# Side-chain edits in a minibinder against an HTH iclR-type domain-containing protein

The binder covers a surface of helices and loops on an HTH iclR-type domain-containing protein from Oceanibaculum pacificum, where nonpolar side chains lie among charged ones and exposed backbone. All structures and binding effects described here are computed estimates that only experiments could confirm.

Target sequence: MVFHRAMSNALIPTLRAILTDLATERRTIPYLELALAAGMTPPHTIHRLTEALEQMIREDHAANRPLLAALATRKAGDMPGRGFFLLLAELGRYDGSPDGADAARHHAALLHEAFDHWGKP

Starting binder, 94 residues: SESSSSSESEEERRERREERRYSGPYYLRAAKRLVRLAKQTSSLRRKKRLIKALKEAIKLFNEGGEDNPPEDVEEMREVKEELRELERELRAAQ

At the start, binder helix 1 runs past the target's Leu32, His44, Glu54, Leu86 and Glu90. Helix 2 meets the target's Arg82 and its loop from Gly92 to Pro98. Each mutant is made from, and compared with, the best design so far, called the parent. Edited positions always belong to the binder.

(1) A57F replaces a helix 2 alanine that only grazes the target's Leu86. The mutant scores below the parent and is set aside. No reliable binding arrangement is found for it, possibly because a phenyl ring does not fit in the space that holds a methyl group.

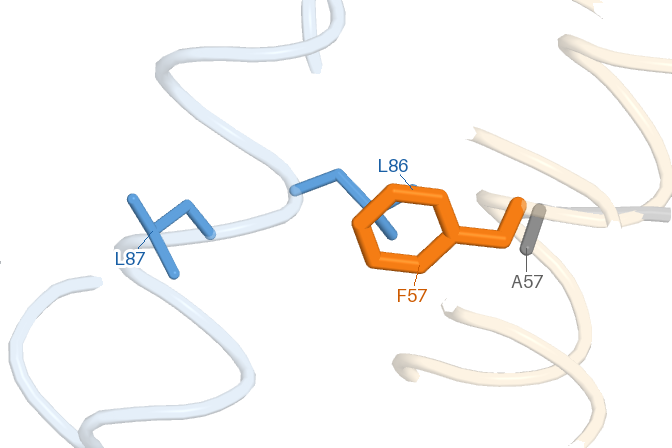
A57F is overlaid on the parent's pose near target Leu86 and Leu87, with the old side chain in gray, the new one in orange and target residues in blue. Throughout, dashed lines are the polar contacts of just the one model drawn; some don't hold up in repeat predictions, and the text doesn't count them.

(2) R29K+A30H alters neighbors in helix 1. Arg29 lightly touches the target's His47 and Glu51, and Ala30 has no consistent partner. Computed binding goes up, and the mutant becomes the parent. Lys29 forms a salt bridge with Glu51, His30 lies against the target's Leu86 and Leu87, and binder Glu56 also reaches Leu86. Either the charge pair or the added packing could be responsible.

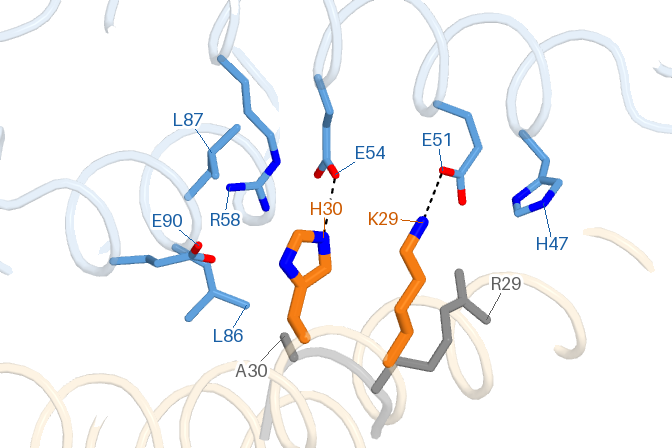
R29K+A30H is shown with target residues including His47, Glu51, Leu86 and Leu87.

(3) Y22F removes the hydroxyl from a helix 1 tyrosine that hydrogen-bonds to the target's His44 and packs against His44 and His47. The calculation favors the edit, which is carried forward. Phe22 loses the hydrogen bond but keeps both packing contacts, while binder Glu12 and Glu15 gain contact with the target's Lys75, and binder Arg14 with its Leu32. The ring appears to be what matters here, and losing the hydroxyl may let the helix settle better.

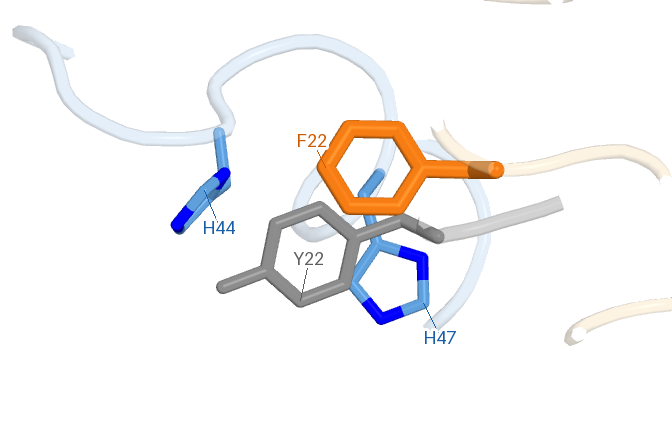
Y22F is shown beside target His44 and His47.

(4) L50D+A53R puts charges at two helix 2 positions, where Leu50 rests on the target's Glu90 and Ala53 on its Ala89. The pair is predicted to be severely damaging and is dropped. The model cannot place the binder with confidence. Asp50 may be repelled by Glu90, and Arg53 may be too large for its site, but the two effects cannot be separated.

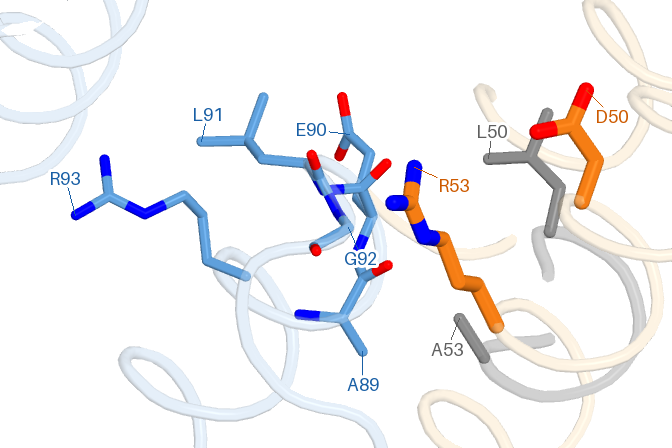
L50D+A53R is overlaid on the parent's pose near target Ala89, Glu90 and Gly92.

(5) E56Y changes a helix 2 glutamate that contacts the target's Pro98. This mutant scores far above the parent and replaces it. Tyr56 extends along the target's Gly96, Ser97 and Pro98, although helix 1 gives up contacts with the target's Leu32, Ile46 and Lys75. Aromatic rings pack well against proline and the bare backbone of glycine, which probably explains the gain.

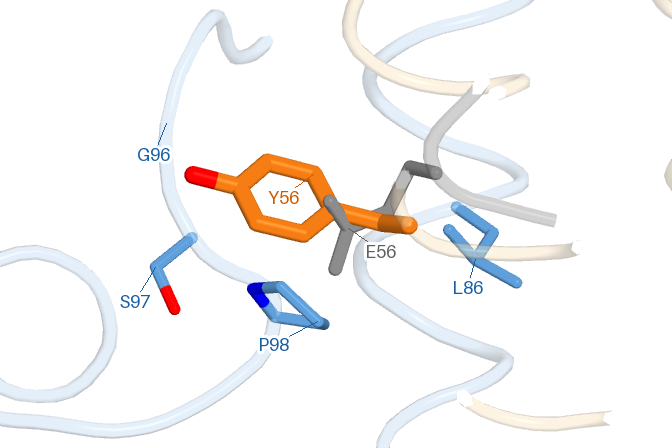
E56Y is shown with target Leu86, Gly96, Ser97 and Pro98.

(6) In E2V+E15S+R33D+R49I, the first edit affects a loop residue that brushes the target's Lys75. Glu15 touches the target's Pro42 and hydrogen-bonds to Thr45, and Arg33 pairs with Glu90 while lying close to the like-charged Arg58. Arg49 hydrogen-bonds to the backbone of target Ala89 and rests on Gly92 and Asp95. Computed binding goes down sharply, so the parent stays. Val2 and Ser15 have no stable partners, Ile49 keeps only Asp95, and Asp33 places a negative charge beside Glu90. Repulsion and lost hydrogen bonds are both plausible causes.

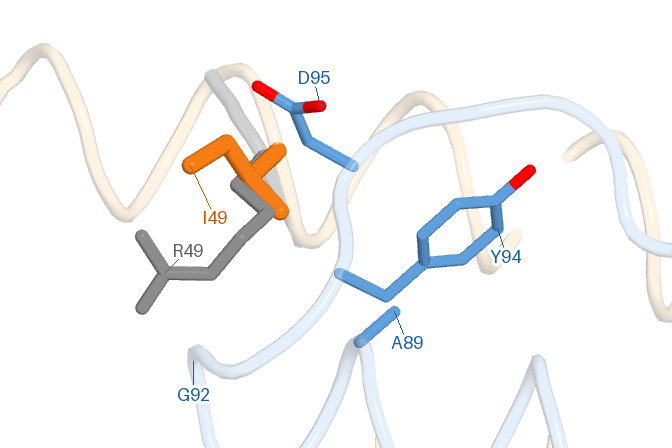
R49I, one edit of this mutant, is shown with target Ala89, Gly92, Tyr94 and Asp95.

(7) L34F enlarges a helix 1 leucine that lies against the target's Glu90. The edit is predicted to be tolerated, with essentially no change, and is not adopted. Phe34 touches the target's Leu86 as well as Glu90. The site evidently has room for either hydrophobic residue, and the extra contact brings no clear benefit.

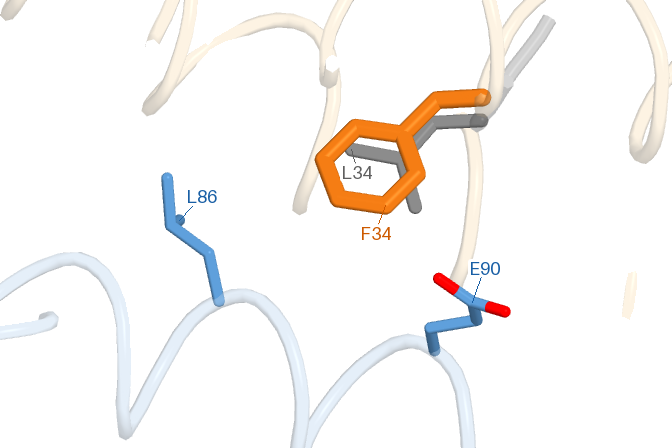
L34F is shown with target Leu86 and Glu90.

(8) R14E reverses the charge of a helix 1 residue with no persistent target contact in this parent. The mutant scores level with the parent, which is retained. Glu14 also finds no partner, suggesting that charge matters little here.

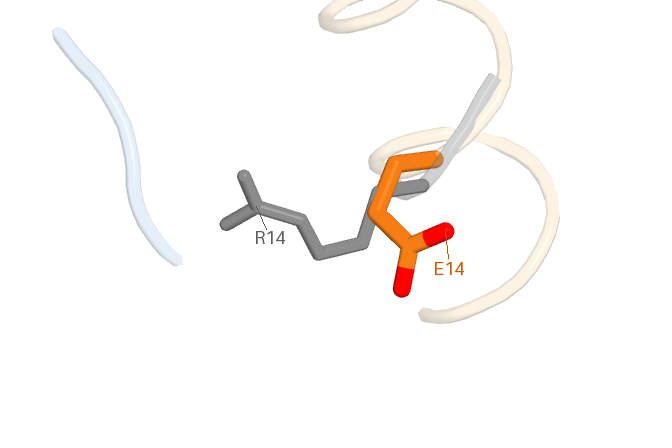
R14E is shown with no target residue close enough to draw.

(9) E63D shortens the helix 2 glutamate that forms a salt bridge with the target's Arg82. Computed binding is about the same, and the parent is kept. Asp63 no longer reaches Arg82, while binder His30 and Arg49 pick up packing on the target's Leu86 and Ala89, respectively. The salt bridge may contribute little, or these contacts may offset its loss.

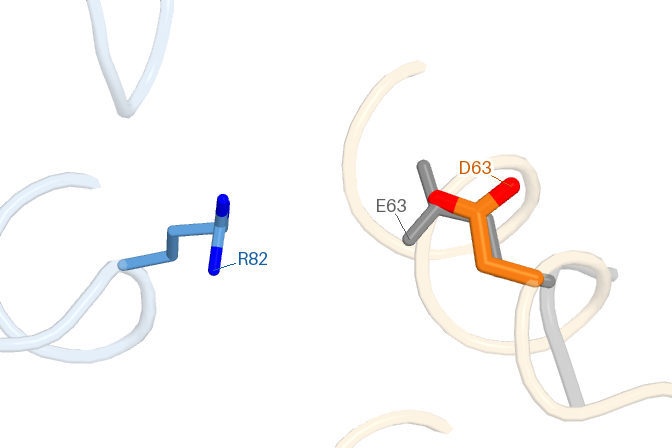
E63D is shown with target Arg82.

(10) Y56G removes the ring that covers the target's Gly96, Ser97 and Pro98. The calculation strongly disfavors the edit, and Tyr56 stays. The mutant has no dependable pose on the target. Loss of loop packing is the likely cause, and glycine may also destabilize helix 2.

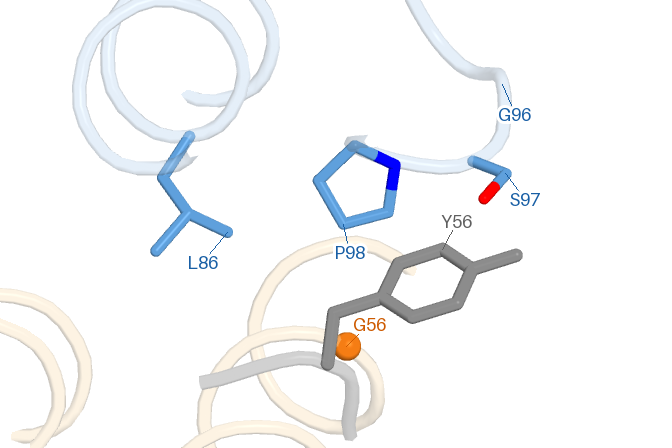
Y56G is shown with target Leu86, Gly96, Ser97 and Pro98.

(11) K52E reverses the charge of a helix 2 lysine that holds the target's Asp95 through a salt bridge and a backbone hydrogen bond. The edit is predicted to be damaging and is discarded. Glu52 makes no lasting contact. A carboxylate cannot donate the hydrogen bond and would be repelled by Asp95, so this site appears to prefer a positive donor.

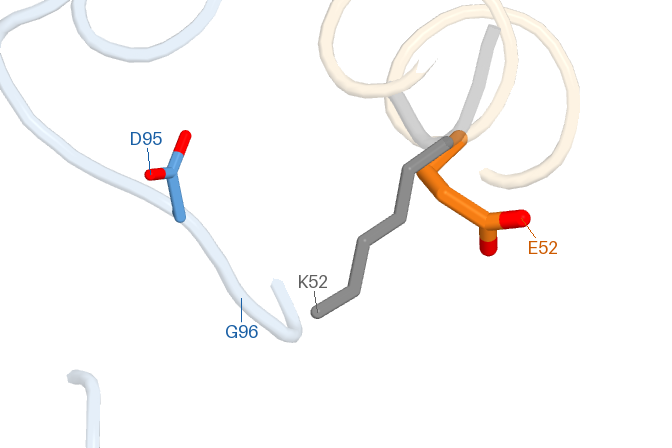
K52E is shown with target Asp95 and Gly96.

(12) S5D+E18D+S23A+L34F combines a loop edit with three in helix 1. Ser5 and Ser23 have no regular partners, Glu18 skims the target's His44, and Leu34 rests on its Glu90. The combination is predicted to be advantageous and becomes the parent. Asp18 hydrogen-bonds to the His44 backbone, and Phe34 again spans Leu86 and Glu90, while Asp5 and Ala23 stay out of contact. Binder Glu15 gains packing on target Ile46, and binder Tyr56 a hydrogen bond to the backbone of target Ser97. Because L34F alone is neutral, the gain probably involves the other edits, perhaps through the new hydrogen bond or the helix preference of alanine.

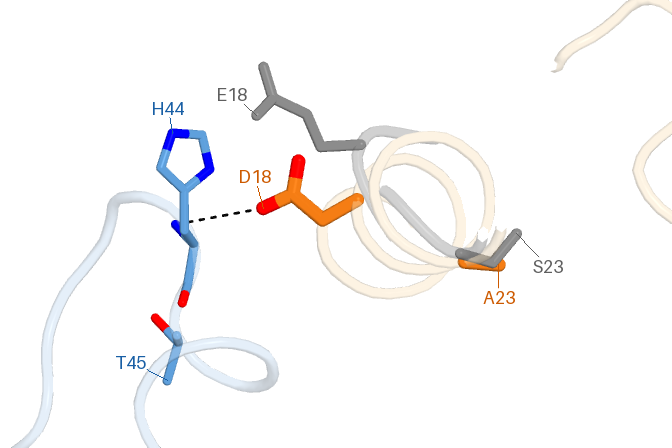
E18D+S23A, part of this mutant, is shown with target His44 and Thr45.

(13) R14V+E19R+R49K+Y56Q involves both helices. Arg14 now touches the target's Pro42, Glu19 has no steady partner, Arg49 engages the target's Ala89, Gly92 and Asp95, and Tyr56 covers its Gly96 to Pro98. The mutant scores far below the parent and is not kept. Val14 loses contact, and Arg19 reaches target Ile46. Lys49 forms a salt bridge with Asp95 but releases Ala89 and Gly92, and Gln56 retains only Pro98. Reduced coverage of the loop would fit the other results at position 56, though no edit is isolated here.

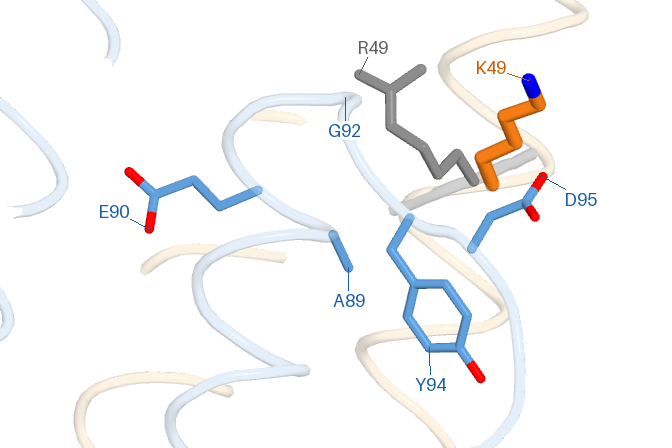
R49K, one edit of this mutant, is shown with target residues including Ala89, Gly92 and Asp95.

(14) E66L substitutes a binder loop glutamate that has no consistent contact with the target. The calculation is indifferent to the edit, and the parent stands. Leu66 is equally uninvolved, so the added hydrophobic group apparently has no target surface to cover.

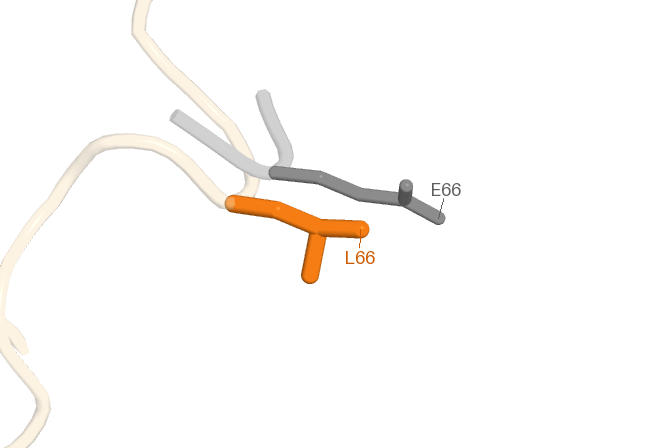
E66L is shown with no target residue within drawing range.

(15) A53Y places a ring at a helix 2 position that only brushes the target's Leu86 and Ala89. Computed binding goes down, and Ala53 is retained. Tyr53 packs against the target's Ala89, Asp95 and Gly96 and hydrogen-bonds to the backbone of the last two. However, binder Arg49 loses Gly92, and binder Tyr56 loses Gly96 and its bond to Ser97. The new ring seems to make its contacts by displacing more useful ones.

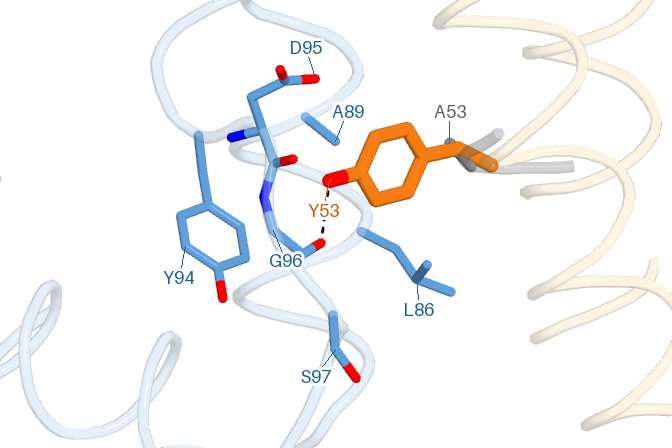
A53Y is shown with target residues including Ala89, Asp95, Gly96 and Ser97.

(16) In E11L+R21Y+Y26W+Y56W, Glu11 starts out grazing the target's Leu32 and Leu36, and Arg21 its His44. Tyr26 hydrogen-bonds to target Glu54 and packs on Glu54 and Gly83, and Tyr56 lies along the Gly96 to Pro98 loop. The set is predicted to be tolerated without gain, leaving the parent in place. Leu11 just reaches Leu32, and Tyr21 has no stable contact. Trp26 keeps the Glu54 bond and rests on Gly83 and Leu86, while Trp56 covers Leu86, Ser97 and Pro98. Tryptophan seems able to stand in for both tyrosines, although opposing effects could be canceling.

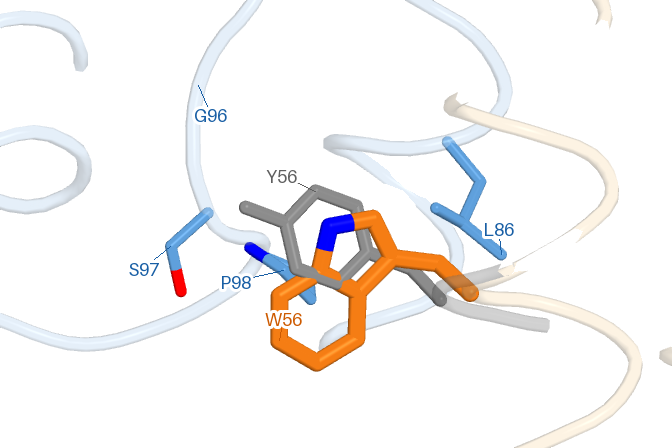
Y56W, one edit of this mutant, is shown with target Leu86, Gly96, Ser97 and Pro98.

(17) E12R+E15G+R21K+F22H lies entirely in helix 1. Glu12 touches the target's Leu32, and Glu15 packs against Leu32, Thr45 and Ile46, with hydrogen bonds to Thr45 and the Ile46 backbone. Arg21 skims the target's His44, and Phe22 rests on His44 and His47. The mutant is disfavored by the calculation and is dropped. Arg12 keeps Leu32, but Gly15 and Lys21 have no steady contacts, and His22 hydrogen-bonds to His44 while losing His47. Removing the Glu15 network is a plausible cause, though the other edits may share in it.

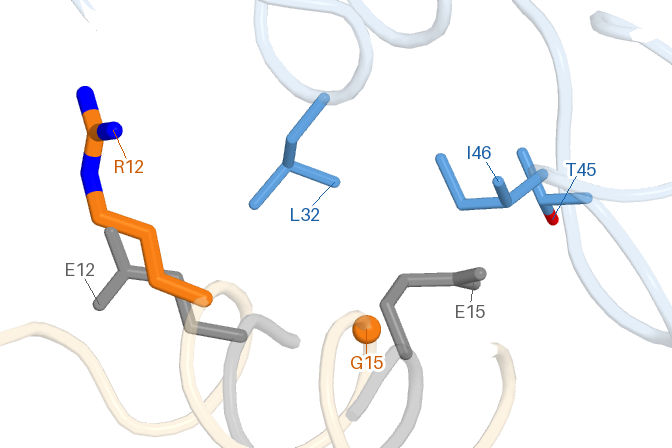
E12R+E15G, part of this mutant, is shown with target Leu32, Thr45 and Ile46.

(18) F34E puts a carboxylate in place of the ring that packs against the target's Leu86 and Glu90. Computed binding goes down steeply, and Phe34 is kept. No confident complex is obtained. Glutamate would probably sacrifice hydrophobic packing and repel Glu90, which fits the acceptance of both leucine and phenylalanine here.

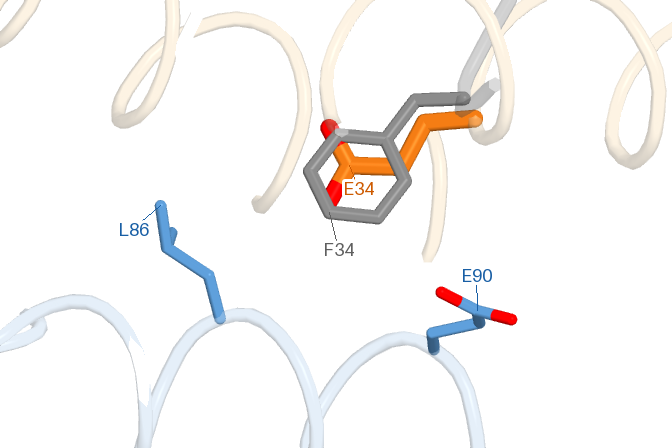
F34E is shown with target Leu86 and Glu90.

The best design is mutant 12, which carries S5D+E18D+Y22F+S23A+R29K+A30H+L34F+E56Y. It scores far above the starting binder, and its interface is predicted with confidence.

Final sequence: SESSDSSESEEERRERRDERRFAGPYYLKHAKRFVRLAKQTSSLRRKKRLIKALKYAIKLFNEGGEDNPPEDVEEMREVKEELRELERELRAAQ

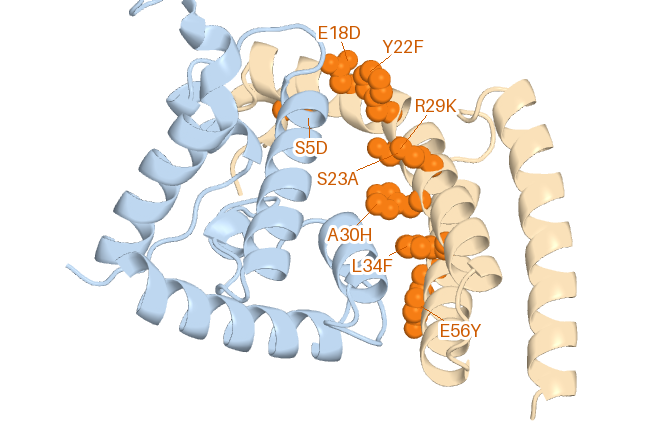
The final complex is shown with the target in pale blue, the binder in pale orange and the side chains that differ from the start as orange spheres.

The predictions favor, most clearly, an aromatic side chain at binder position 56 against the target's Gly96 to Pro98 loop. Tyrosine has the best support, and tryptophan appears acceptable. Nearby, they favor a positive donor at 52 for target Asp95 and small residues at 53 and 57. Around the target's Leu86 and Glu90, they favor leucine or phenylalanine at 34, and against its His44 and His47 they prefer phenylalanine to tyrosine at 22.

Support is less direct for binder Glu15, Asp18, Arg33, Arg49 and Leu50, which change only in combinations, and for the aromatic hydrogen-bond donor at 26 facing target Glu54. Lys29 and His30 improve the prediction as a pair, but their contacts do not persist in the final model. Positions 14, 63 and 66 tolerate the single edits tried. The calculations argue against acidic residues facing the target's Glu90 or Asp95, loss of the ring at 56, and added bulk that crowds existing loop contacts.